Tuning an antibody against a DUF2188 protein

The target is a DUF2188 domain-containing protein from Microbacterium, or possibly one domain of it. The site spans a face of beta strands, neighboring loops and an arginine-bearing helix. The binder is an antibody Fv.

Target sequence: MRHPYEVTAFVERGWWLVHAVDVGAQVRVSTLAEVESAARELYARRLGMKLADVAVTIQVYRSTPAAVIRARWIGRVRR

Starting antibody: VH: QVQLQESGPGLVKPSETLSLTCTVSGGSFSNYMYIWTWIRQSPGKGLEWIGHIYGTGRIYYNPSLKSRLTISIDTSKTQFSLKLSSVTAADTAIYYCVRKVISEQSPIWGQGTMVTVSS VL: DIQMTQSPSSLSASVGDRVTITCQASQDVRDGFNWYQQKPGKAPKLLIYDATKLLTGVPSRFSGSGSGTDFTFTISSLQPEDIATYFCQHLKNRQPAFGGGTKVEIK

Predicted structure:
């Protein structure tokens, strides 16, 4: 049984910054739709795991000084 | 332009609580991409990560210190703090506060403050 | 816990020499690996991230290599301003940990 790996994702000047909390790494993607797959790929690379074995939990932040839009959890947990 | 300054007592007695504050000036304080970090360095043990708090509020502690450790943030004072209880001589070190920005690779370090644990 | 073994603990070399420092992690940390320089009386400064990538402004004589468990930091031609202690760091498992450091001196 695997715990999901933590991810935070931020809007940054026309793209999304995807931060893999558990390994201190990040990557940029163009769209929100790419966030989950990019996060799983980043963790798979950094942990030496098969992509299919990577589950993530993602918190999404759309604004960081003026307002906070707390994102719904959009990750999944593998069983 | 952003500057971090550690402050607190330089001498702490064994069994007491070490309490340090990092005051941040010359830039913004509130940002979800910030990671506010404590690192210490002792002559014999080198660099040791103590813990950090994300601008989102998530806190992570070094497991070897976790039972004695509290890190907190006070946005109204633009400060973040470290409390380490039940100190011994092994806690004697230079304590650094560090700001990391997730989107950037160059952290900003404070100057460091020496804390000696002695009777 | 991931143990970091950094070697050597100290070294002396002449200006112009090639300097090599190694770190070994007890578990595979892939490329989640950094190198820091600390000059006397100063806070550490990040030089290399992701095992091989130099920060902007870091001289090209510095390089890093390796992945997994074995990492190498190299100064291709030692300069007087490179007198410092160098530290490796892994980033795995939310528990960044540093190597013991290598003090580099000029002969």
């Amino acid at each position: 049984m695997r715990h999901p790996y933590e991810v935070t994702a931020f809007v940054e000047r026309g793209w999304w910054l995807v931060h893999a909390v558990d390994v201190g790494a990040q990557v940029r993607v163009s769209t929100l739709a790419e966030v989950e797959s990019a996060a799983r790929e980043l963790y798979a690379r950094r942990l030496g795991m098969k992509l299919a074995d990577v589950a993530v939990t993602i918190q999404v932040y759309r604004s960081t000084p003026a307002a906070v839009i707390r994102a719904r959890w959009i990750g999944r947990v593998r069983r | 332009q952003v500057q971090l300054q550690e402050s607190g007592p330089g001498l702490v007695k064994p069994s007491e609580t070490l309490s340090l504050t990092c005051t941040v000036s010359g830039g913004s304080f509130s940002n979800y991409m910030y990671i506010w970090t404590w690192i210490r360095q002792s002559p014999g043990k080198g660099l040791e990560w103590i813990g950090h708090i994300y601008g989102t509020g998530r806190i992570y502690y070094n497991p070897s210190l976790k039972s004695r450790l509290t890190i907190s943030i006070d946005t109204s004072k633009t400060q973040f703090s470290l409390k380490l209880s039940s100190v011994t001589a092994a806690d004697t070190a230079i304590y650094y506060c560090v700001r990391k920005v997730i989107s950037e690779q160059s952290p900003i370090w404070g100057q460091g403050t020496m804390v000696t644990v002695s009777s | 816990d991931i143990q970091m073994t950094q070697s050597p603990s100290s070294l002396s070399a002449s200006v112009g020499d090639r300097v090599t420092i190694t770190c070994q992690a007890s578990q595979d940390v892939r490329d989640g690996f950094n190198w820091y320089q600390q000059k006397p009386g100063k806070a550490p400064k990040l030089l290399i991230y992701d095992a091989t990538k130099l920060l902007t402004g870091v001289p090209s004589r510095f390089s890093g290599s390796g992945s997994g468990t074995d990492f190498t930091f190299t100064i291709s031609s030692l300069q007087p301003e490179d007198i410092a202690t160098y530290f490796c760091q892994h980033l795995k498992n939310r528990q960044p940990a540093f190597g013991g450091g290598t003090k580099v001196e000029i002969k």

Heavy- and light-chain residues carry the prefixes H: and L:, while target residues have none. Numbering is sequential along each chain. Every structure here is computed, and every verdict rests on a predicted interface instead of a measured affinity. Each variant is built on the incumbent, the best design so far, and compared with it.

1. What does H:G55→P do in CDR-H2, where the glycine has no steady contact with the target? Prediction: affinity is lower. The model finds no reliable pose. Proline restricts the backbone far more than glycine does, so it may distort a loop whose neighboring residues touch H19 and Y61.

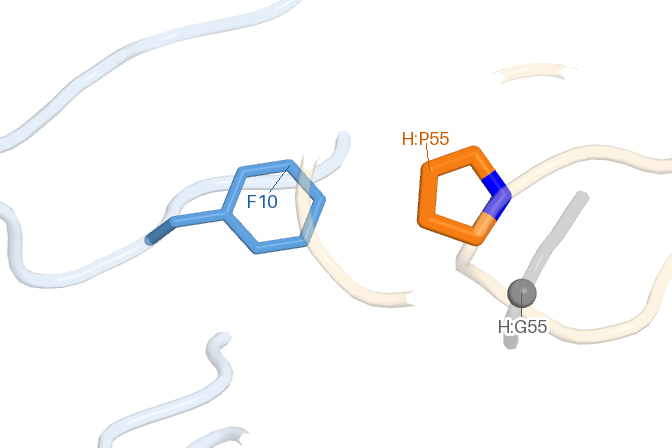
H:G55→P near F10, overlaid on the incumbent's pose, with the old side chain gray, the new one orange and target residues blue. Throughout, dashed lines are the polar contacts of just the one model drawn; the text counts only contacts that most of the models share.

2. How does L:L91→Y fare, replacing a CDR-L3 leucine that only grazes D22, V23 and G24? Prediction: affinity increases, and this variant becomes the incumbent. The tyrosine packs against V23 and G24, probably because its broad ring fills space the leucine leaves open. The gain comes despite the loss of a backbone hydrogen bond between H:S103 and R28.

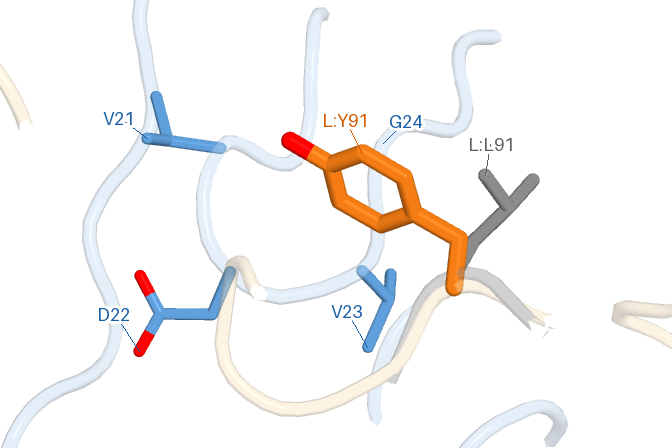
L:L91→Y beside V21, D22, V23 and G24.

3. What about H:M33→V/H:Y54→W/H:S103→A? The methionine rests on F10 and E12, the tyrosine packs and hydrogen-bonds with H19, and the serine brushes E12, L17 and R28. Prediction: the variant comes out far behind, with no dependable pose. Valine has less reach and tryptophan lacks the tyrosine hydroxyl, but the blame cannot be divided among the swaps.

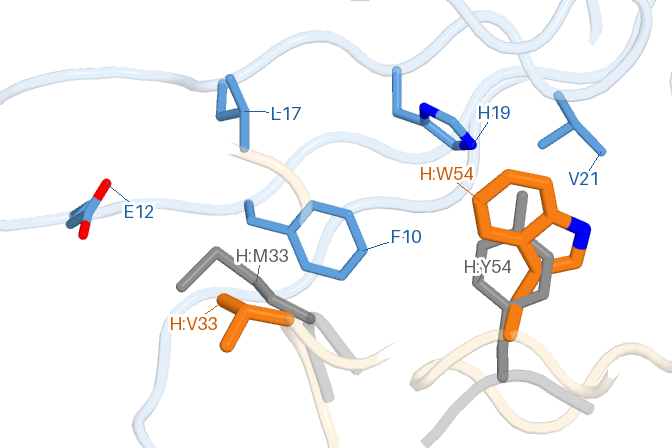
H:Y54→W and H:M33→V near F10, E12 and H19, overlaid on the incumbent's pose.

4. In CDR-L1, L:R30 lies against R46. What follows from L:R30→N? Prediction: the swap is harmless, leaving affinity about the same and the incumbent in place. Asparagine still packs on R46 and adds a hydrogen bond to the R45 backbone, while H:S103 regains its bond to R28. Removing a positive charge beside arginines sounds attractive, but brings no clear benefit here.

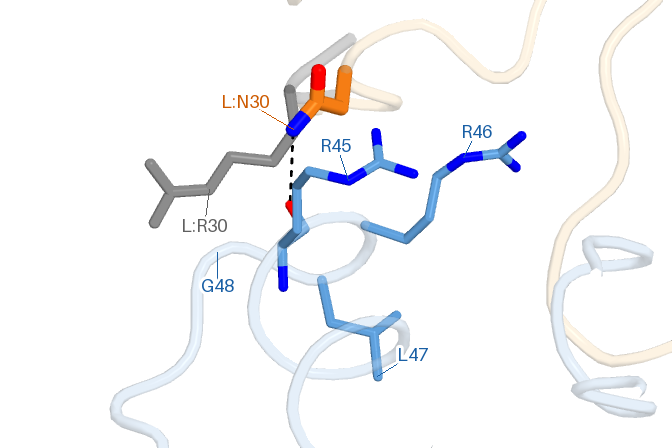
L:R30→N alongside R45, R46, L47 and G48.

5. How does H:T56→V/H:I102→N/L:R30→Y compare? H:T56 touches Y61 and L:R30 touches R46. In CDR-H3, H:I102 nestles among F10, L17, H19 and Q26, with a backbone hydrogen bond to Q26. Prediction: affinity decreases sharply, and no convincing complex forms. A polar amide in the isoleucine's largely hydrophobic seat is a plausible cause, though the other swaps may contribute.

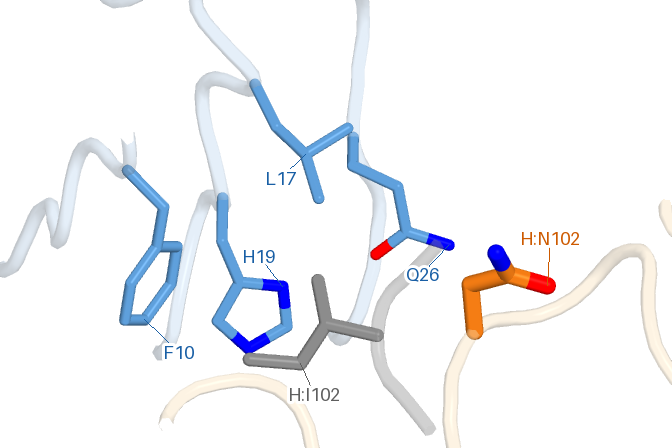
H:I102→N among F10, L17, H19 and Q26, overlaid on the incumbent's pose.

6. What happens with H:S30→T/H:Y32→W/L:Y91→V? The serine skims P65. H:Y32 packs on F10, Y61 and S63 and hydrogen-bonds to the V11 backbone, while L:Y91 covers V23 and G24. Prediction: affinity is lower. Tryptophan extends to T64 and P65 but drops the hydrogen bond, threonine makes no steady contact, and valine only grazes the target. The lost bond and thinner packing may outweigh new contacts from L:R30 to R45, L47 and G48.

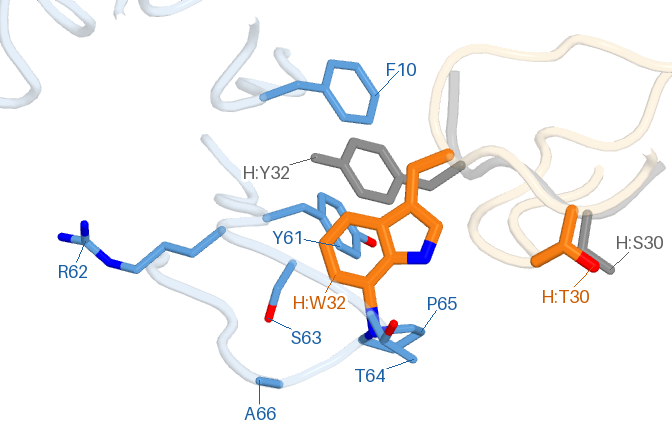
H:Y32→W and H:S30→T near F10, Y61, S63, T64 and P65.

7. Where does H:Y60→N/H:Q105→Y/L:Y91→A land? H:Y60 hydrogen-bonds to E6 and leans on V21, H:Q105 hardly meets Q26, and L:Y91 sits on V23 and G24. Prediction: it lands far behind, without a trustworthy pose. Stripping two aromatic rings from the V21 to G24 stretch could explain this, although the tyrosine added to CDR-H3 is not tested separately.

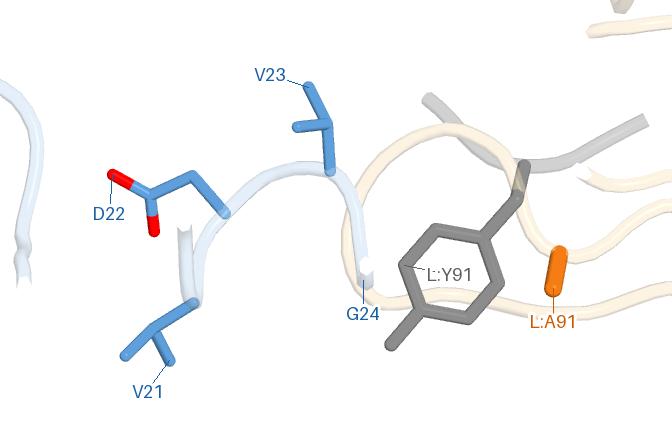
L:Y91→A beside V21, D22, V23 and G24.

8. What is the effect of H:Y60→F/L:R30→N/L:N93→Y? H:Y60 engages E6 and V21, L:R30 packs on R46, and L:N93 shares a backbone-to-backbone hydrogen bond with D22. Prediction: affinity is higher, and all three swaps carry forward. Phenylalanine gives up the E6 bond but keeps V21, and H:R58 now packs on E6. L:N30 touches R45 and R46 and bonds to the R45 backbone. L:Y93 trades its hydrogen bond for packing on Y5 and D22. Since L:R30→N alone is neutral, the aromatic swaps probably contribute, though neither is isolated.

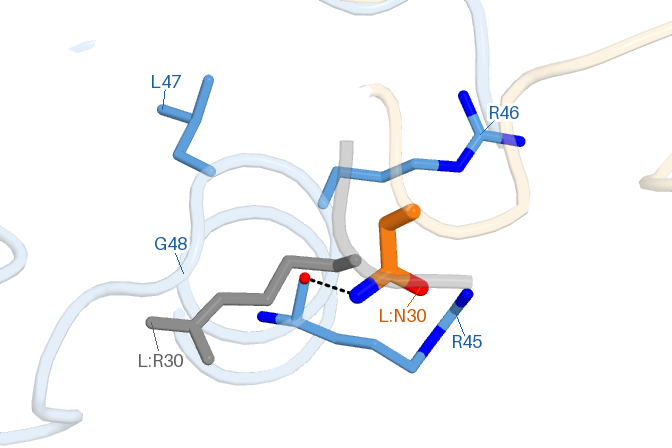
L:R30→N with R45, R46, L47 and G48.

9. How does the interface respond to H:S30→R/H:S103→E/L:Y93→H? H:S30 just reaches P65, H:S103 has a backbone hydrogen bond with R28, and L:Y93 rests on Y5 and D22. Prediction: the combination is very harmful, and the pose becomes uncertain. Glutamate might pair with R28, but E12 is also close and could repel it. Histidine offers less packing surface than tyrosine. Neither explanation can be confirmed here.

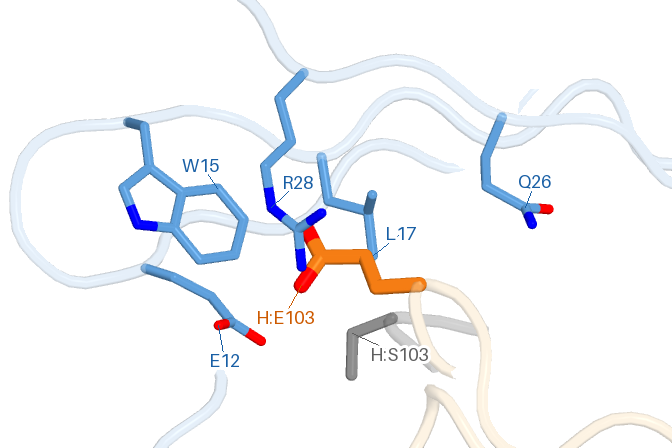
H:S103→E near E12, L17 and R28, overlaid on the incumbent's pose.

10. What comes of H:G55→A/H:I102→V/H:Q105→K? The glycine has no steady partner, the isoleucine contacts F10, L17, H19 and Q26, and the glutamine brushes Q26. Prediction: affinity falls steeply. Valine keeps only the Q26 packing and loses the backbone hydrogen bond. Lysine puts a positive charge near R28, and alanine still finds no partner. Lost hydrophobic contact and charge repulsion are both likely costs.

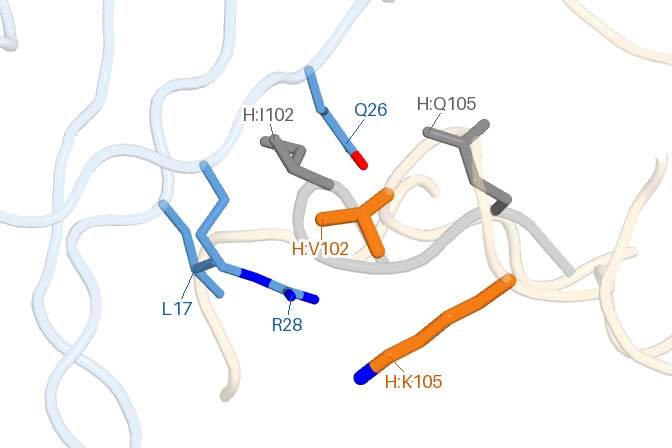
H:I102→V and H:Q105→K near L17, Q26 and R28, with the incumbent laid onto the variant's pose.

11. L:D31 forms salt bridges with R45 and R46. What does L:D31→E change? Prediction: affinity decreases. Glutamate packs and pairs with R45 alone. L:N30 gains a bond to the R46 backbone, but L:Y93 leaves Y5 and H:M33 leaves E12. With the charge unchanged, the longer side chain seems to fit less well and nudge the wider interface.

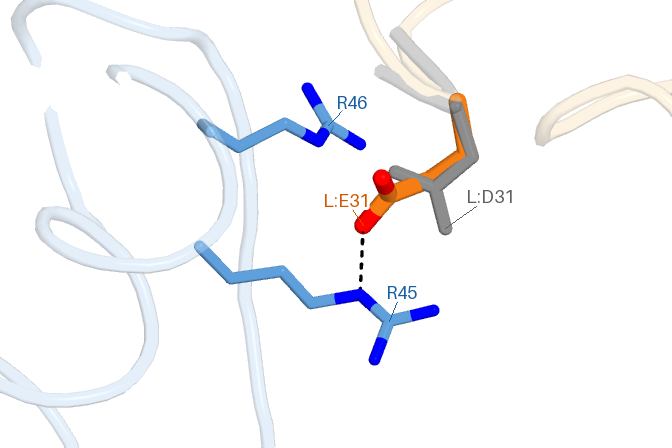
L:D31→E facing R45 and R46.

12. How about H:T56→F/L:D31→G/L:K92→Y? The threonine touches Y61, the aspartate pairs with R45 and R46, and the lysine lies on L47. Prediction: the variant comes out ahead and is the new incumbent. H:F56 spreads across T8, F10 and Y61, L:Y92 packs on L47, and L:N30 gains a backbone hydrogen bond with R46. Glycine merely grazes R46, so the aspartate's salt bridges vanish, as does the one between L:D50 and R46. Aromatic packing may more than repay those losses, but the credit belongs to the set.

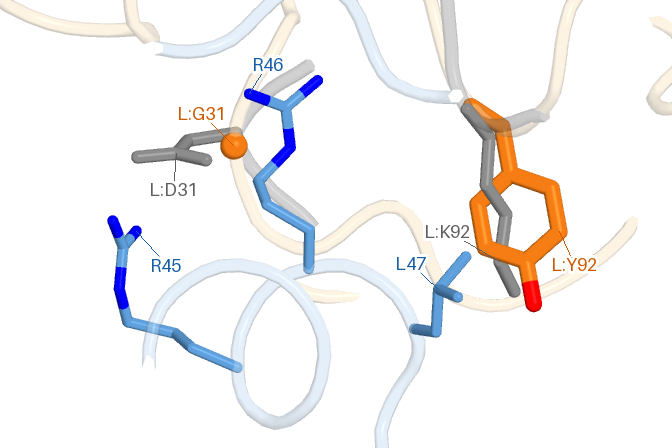
L:K92→Y and L:D31→G beside R45, R46 and L47.

13. What do the conservative swaps H:F60→L/H:I102→V/L:R94→K do? H:F60 rests on V21, and H:I102 on F10, L17, H19 and Q26. L:R94 makes salt bridges with E6 and D22, plus packing and a backbone hydrogen bond with D22. Prediction: affinity is much lower, with no credible pose. Shape may matter as much as chemical class: valine is shorter than isoleucine, leucine has no ring, and lysine lacks arginine's broad head for spanning two acids.

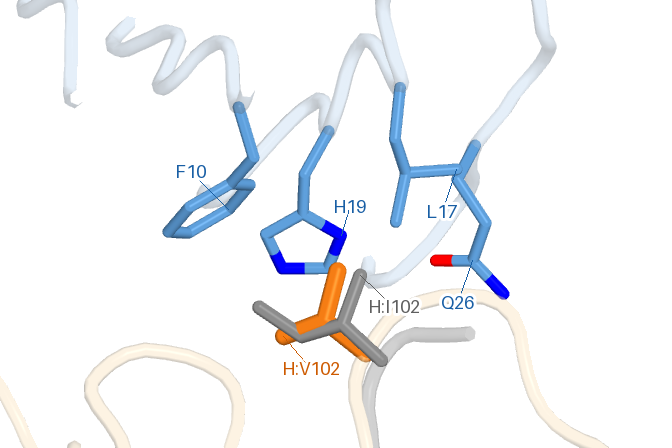
H:I102→V among F10, L17, H19 and Q26, overlaid on the incumbent's pose.

14. L:Y92 packs against L47. How does L:Y92→V perform? Prediction: this single swap is very harmful. Valine makes no steady contact, and neighboring L:Y91 loses a backbone hydrogen bond it has with R46 in the incumbent. The returning salt bridge from L:D50 to R46 does not compensate. Both lysine and tyrosine reach L47, so the position apparently needs length as well as a nonpolar surface.

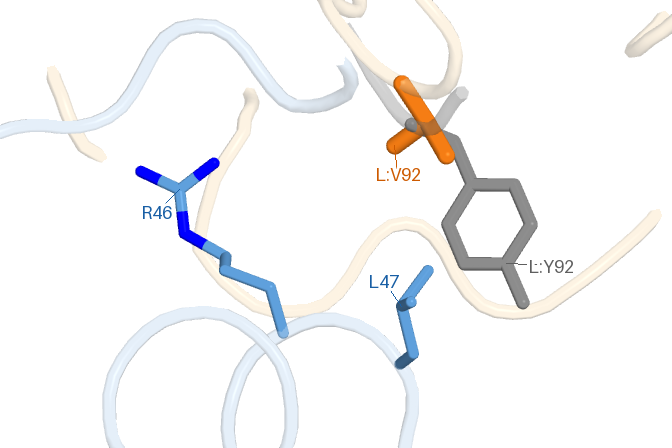
L:Y92→V next to R46 and L47.

15. What results from L:N30→L/L:G32→D/L:Y91→G? L:N30 and L:Y91 each have a backbone hydrogen bond with R46. The asparagine also packs there, the tyrosine covers V23 and G24, and L:G32 skims R46. Prediction: affinity drops heavily. The pose shifts and both bonds disappear. Leucine still packs on R46, aspartate forms no salt bridge, and L:G91 has no steady contact. L:Y92 and L:Y93 also lose their packing, suggesting that the CDR-L3 tyrosines support one another.

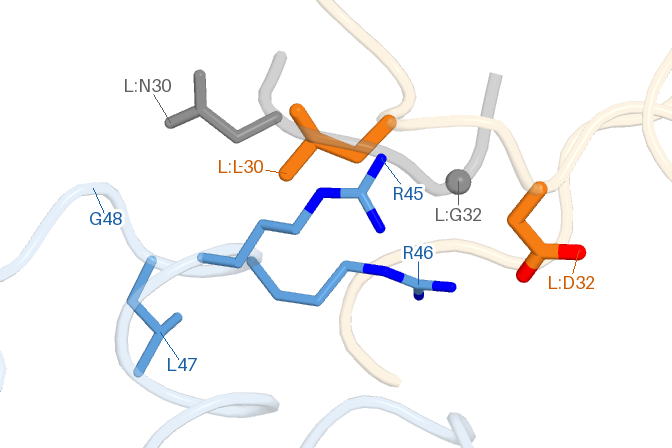
L:N30→L and L:G32→D near R45, R46, L47 and G48.

16. Where does L:N30→R/L:K53→N/L:Y93→N leave the design? L:N30 packs and bonds with R46, L:K53 in CDR-L2 has no steady contact, and L:Y93 lies on Y5 and D22. Prediction: it comes out behind. Arginine keeps the R46 contacts and adds L47 and G48, while L:N53 remains unengaged. L:N93 recovers its backbone bond with D22 but lacks the ring's packing, and L:Y91 loses its bond with R46. Given the tie in variant 4, the missing tyrosine is the likeliest cause.

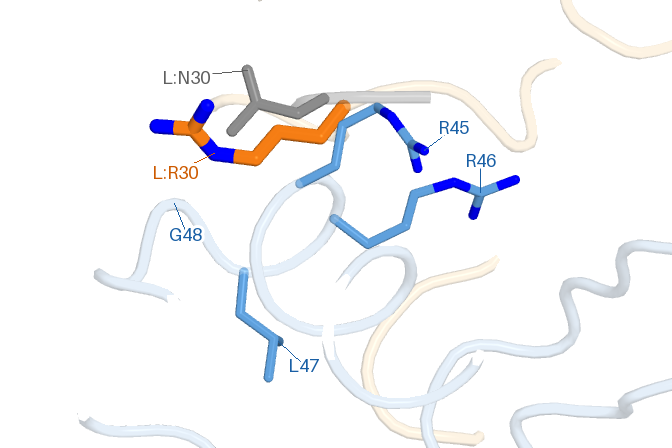
L:N30→R alongside R45, R46, L47 and G48.

17. How does H:Y32→H/H:F56→A/L:R94→F turn out? H:Y32 packs on F10, Y61, P65 and V68, H:F56 on T8, F10 and Y61, and L:R94 pairs with E6 and D22. Prediction: affinity is far lower, and the model cannot settle on a pose. The swaps shrink the cover over F10 and Y61 and remove the charge facing two acids. Either loss could be costly.

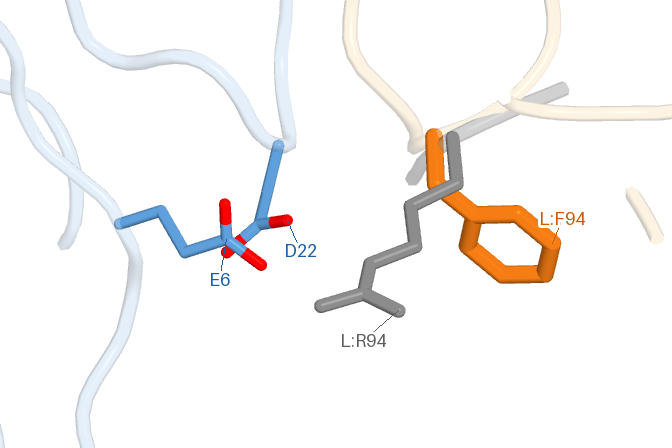
L:R94→F near E6 and D22, overlaid on the incumbent's pose.

18. What is the verdict on H:S30→E/H:N31→A/H:F56→P? Neither CDR-H1 residue steadily touches the target, while H:F56 spans T8, F10 and Y61. Prediction: affinity decreases greatly. Glutamate and alanine stay unengaged, and proline touches Q59 and Y61 but misses T8 and F10. H:Y32 also leaves F10, and L:N30 and L:Y91 lose their bonds with R46. New links from H:S103 to Q26 and L:D50 to R46 apparently cannot offset the lost packing and bonds.

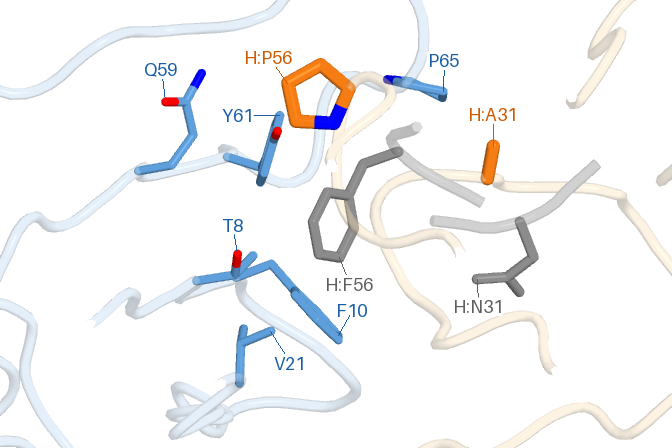
H:F56→P and H:N31→A near T8, F10, Q59, Y61 and P65.

The best design overall is variant 12, which carries H:T56→F/H:Y60→F/L:R30→N/L:D31→G/L:L91→Y/L:K92→Y/L:N93→Y. It comes out far ahead of the starting antibody in the prediction, and its interface is modelled with confidence.

Final antibody: VH: QVQLQESGPGLVKPSETLSLTCTVSGGSFSNYMYIWTWIRQSPGKGLEWIGHIYGFGRIFYNPSLKSRLTISIDTSKTQFSLKLSSVTAADTAIYYCVRKVISEQSPIWGQGTMVTVSS VL: DIQMTQSPSSLSASVGDRVTITCQASQDVNGGFNWYQQKPGKAPKLLIYDATKLLTGVPSRFSGSGSGTDFTFTISSLQPEDIATYFCQHYYYRQPAFGGGTKVEIK

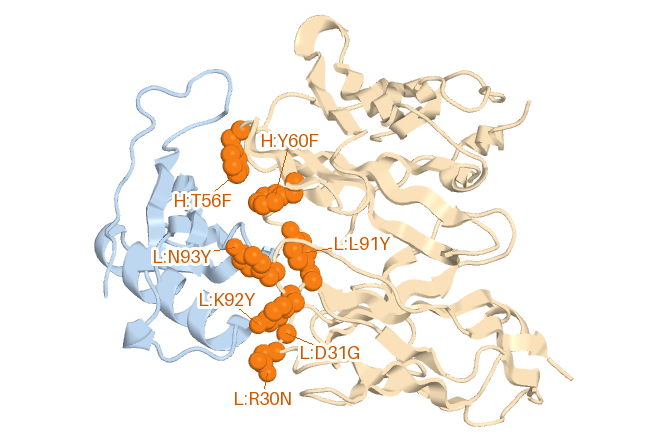
The final complex, with the target pale blue, the binder pale orange and side chains that differ from the start as orange spheres.

What does this target want from a binder? On the strands, the predictions favor broad hydrophobic cover: H:Y32 and H:F56 over F10 and Y61, H:M33 on F10 and L17, and H:I102 among F10, L17, H19 and Q26. H:Y54 adds a hydrogen bond to H19, and H:F60 covers V21 without needing a hydroxyl. The acids E6 and D22 suit arginines, with H:R58 meeting E6 and L:R94 meeting both. Most of this evidence comes from contacts and combined swaps.

In CDR-L3, the predictions favor a run of tyrosines: L:Y91 on V23 and G24, L:Y92 on L47, and L:Y93 on Y5 and D22. The first two have the support of single swaps. At the helix, the favored design uses backbone hydrogen bonds from L:N30 and L:Y91 to R46, and manages without salt bridges.

The predictions argue against proline in place of H:G55, glutamate at light-chain position 31, and short side chains in place of the CDR-L3 tyrosines. Less directly, they discourage trimming H:I102 or H:F56, replacing L:R94, and placing a positive charge beside R28.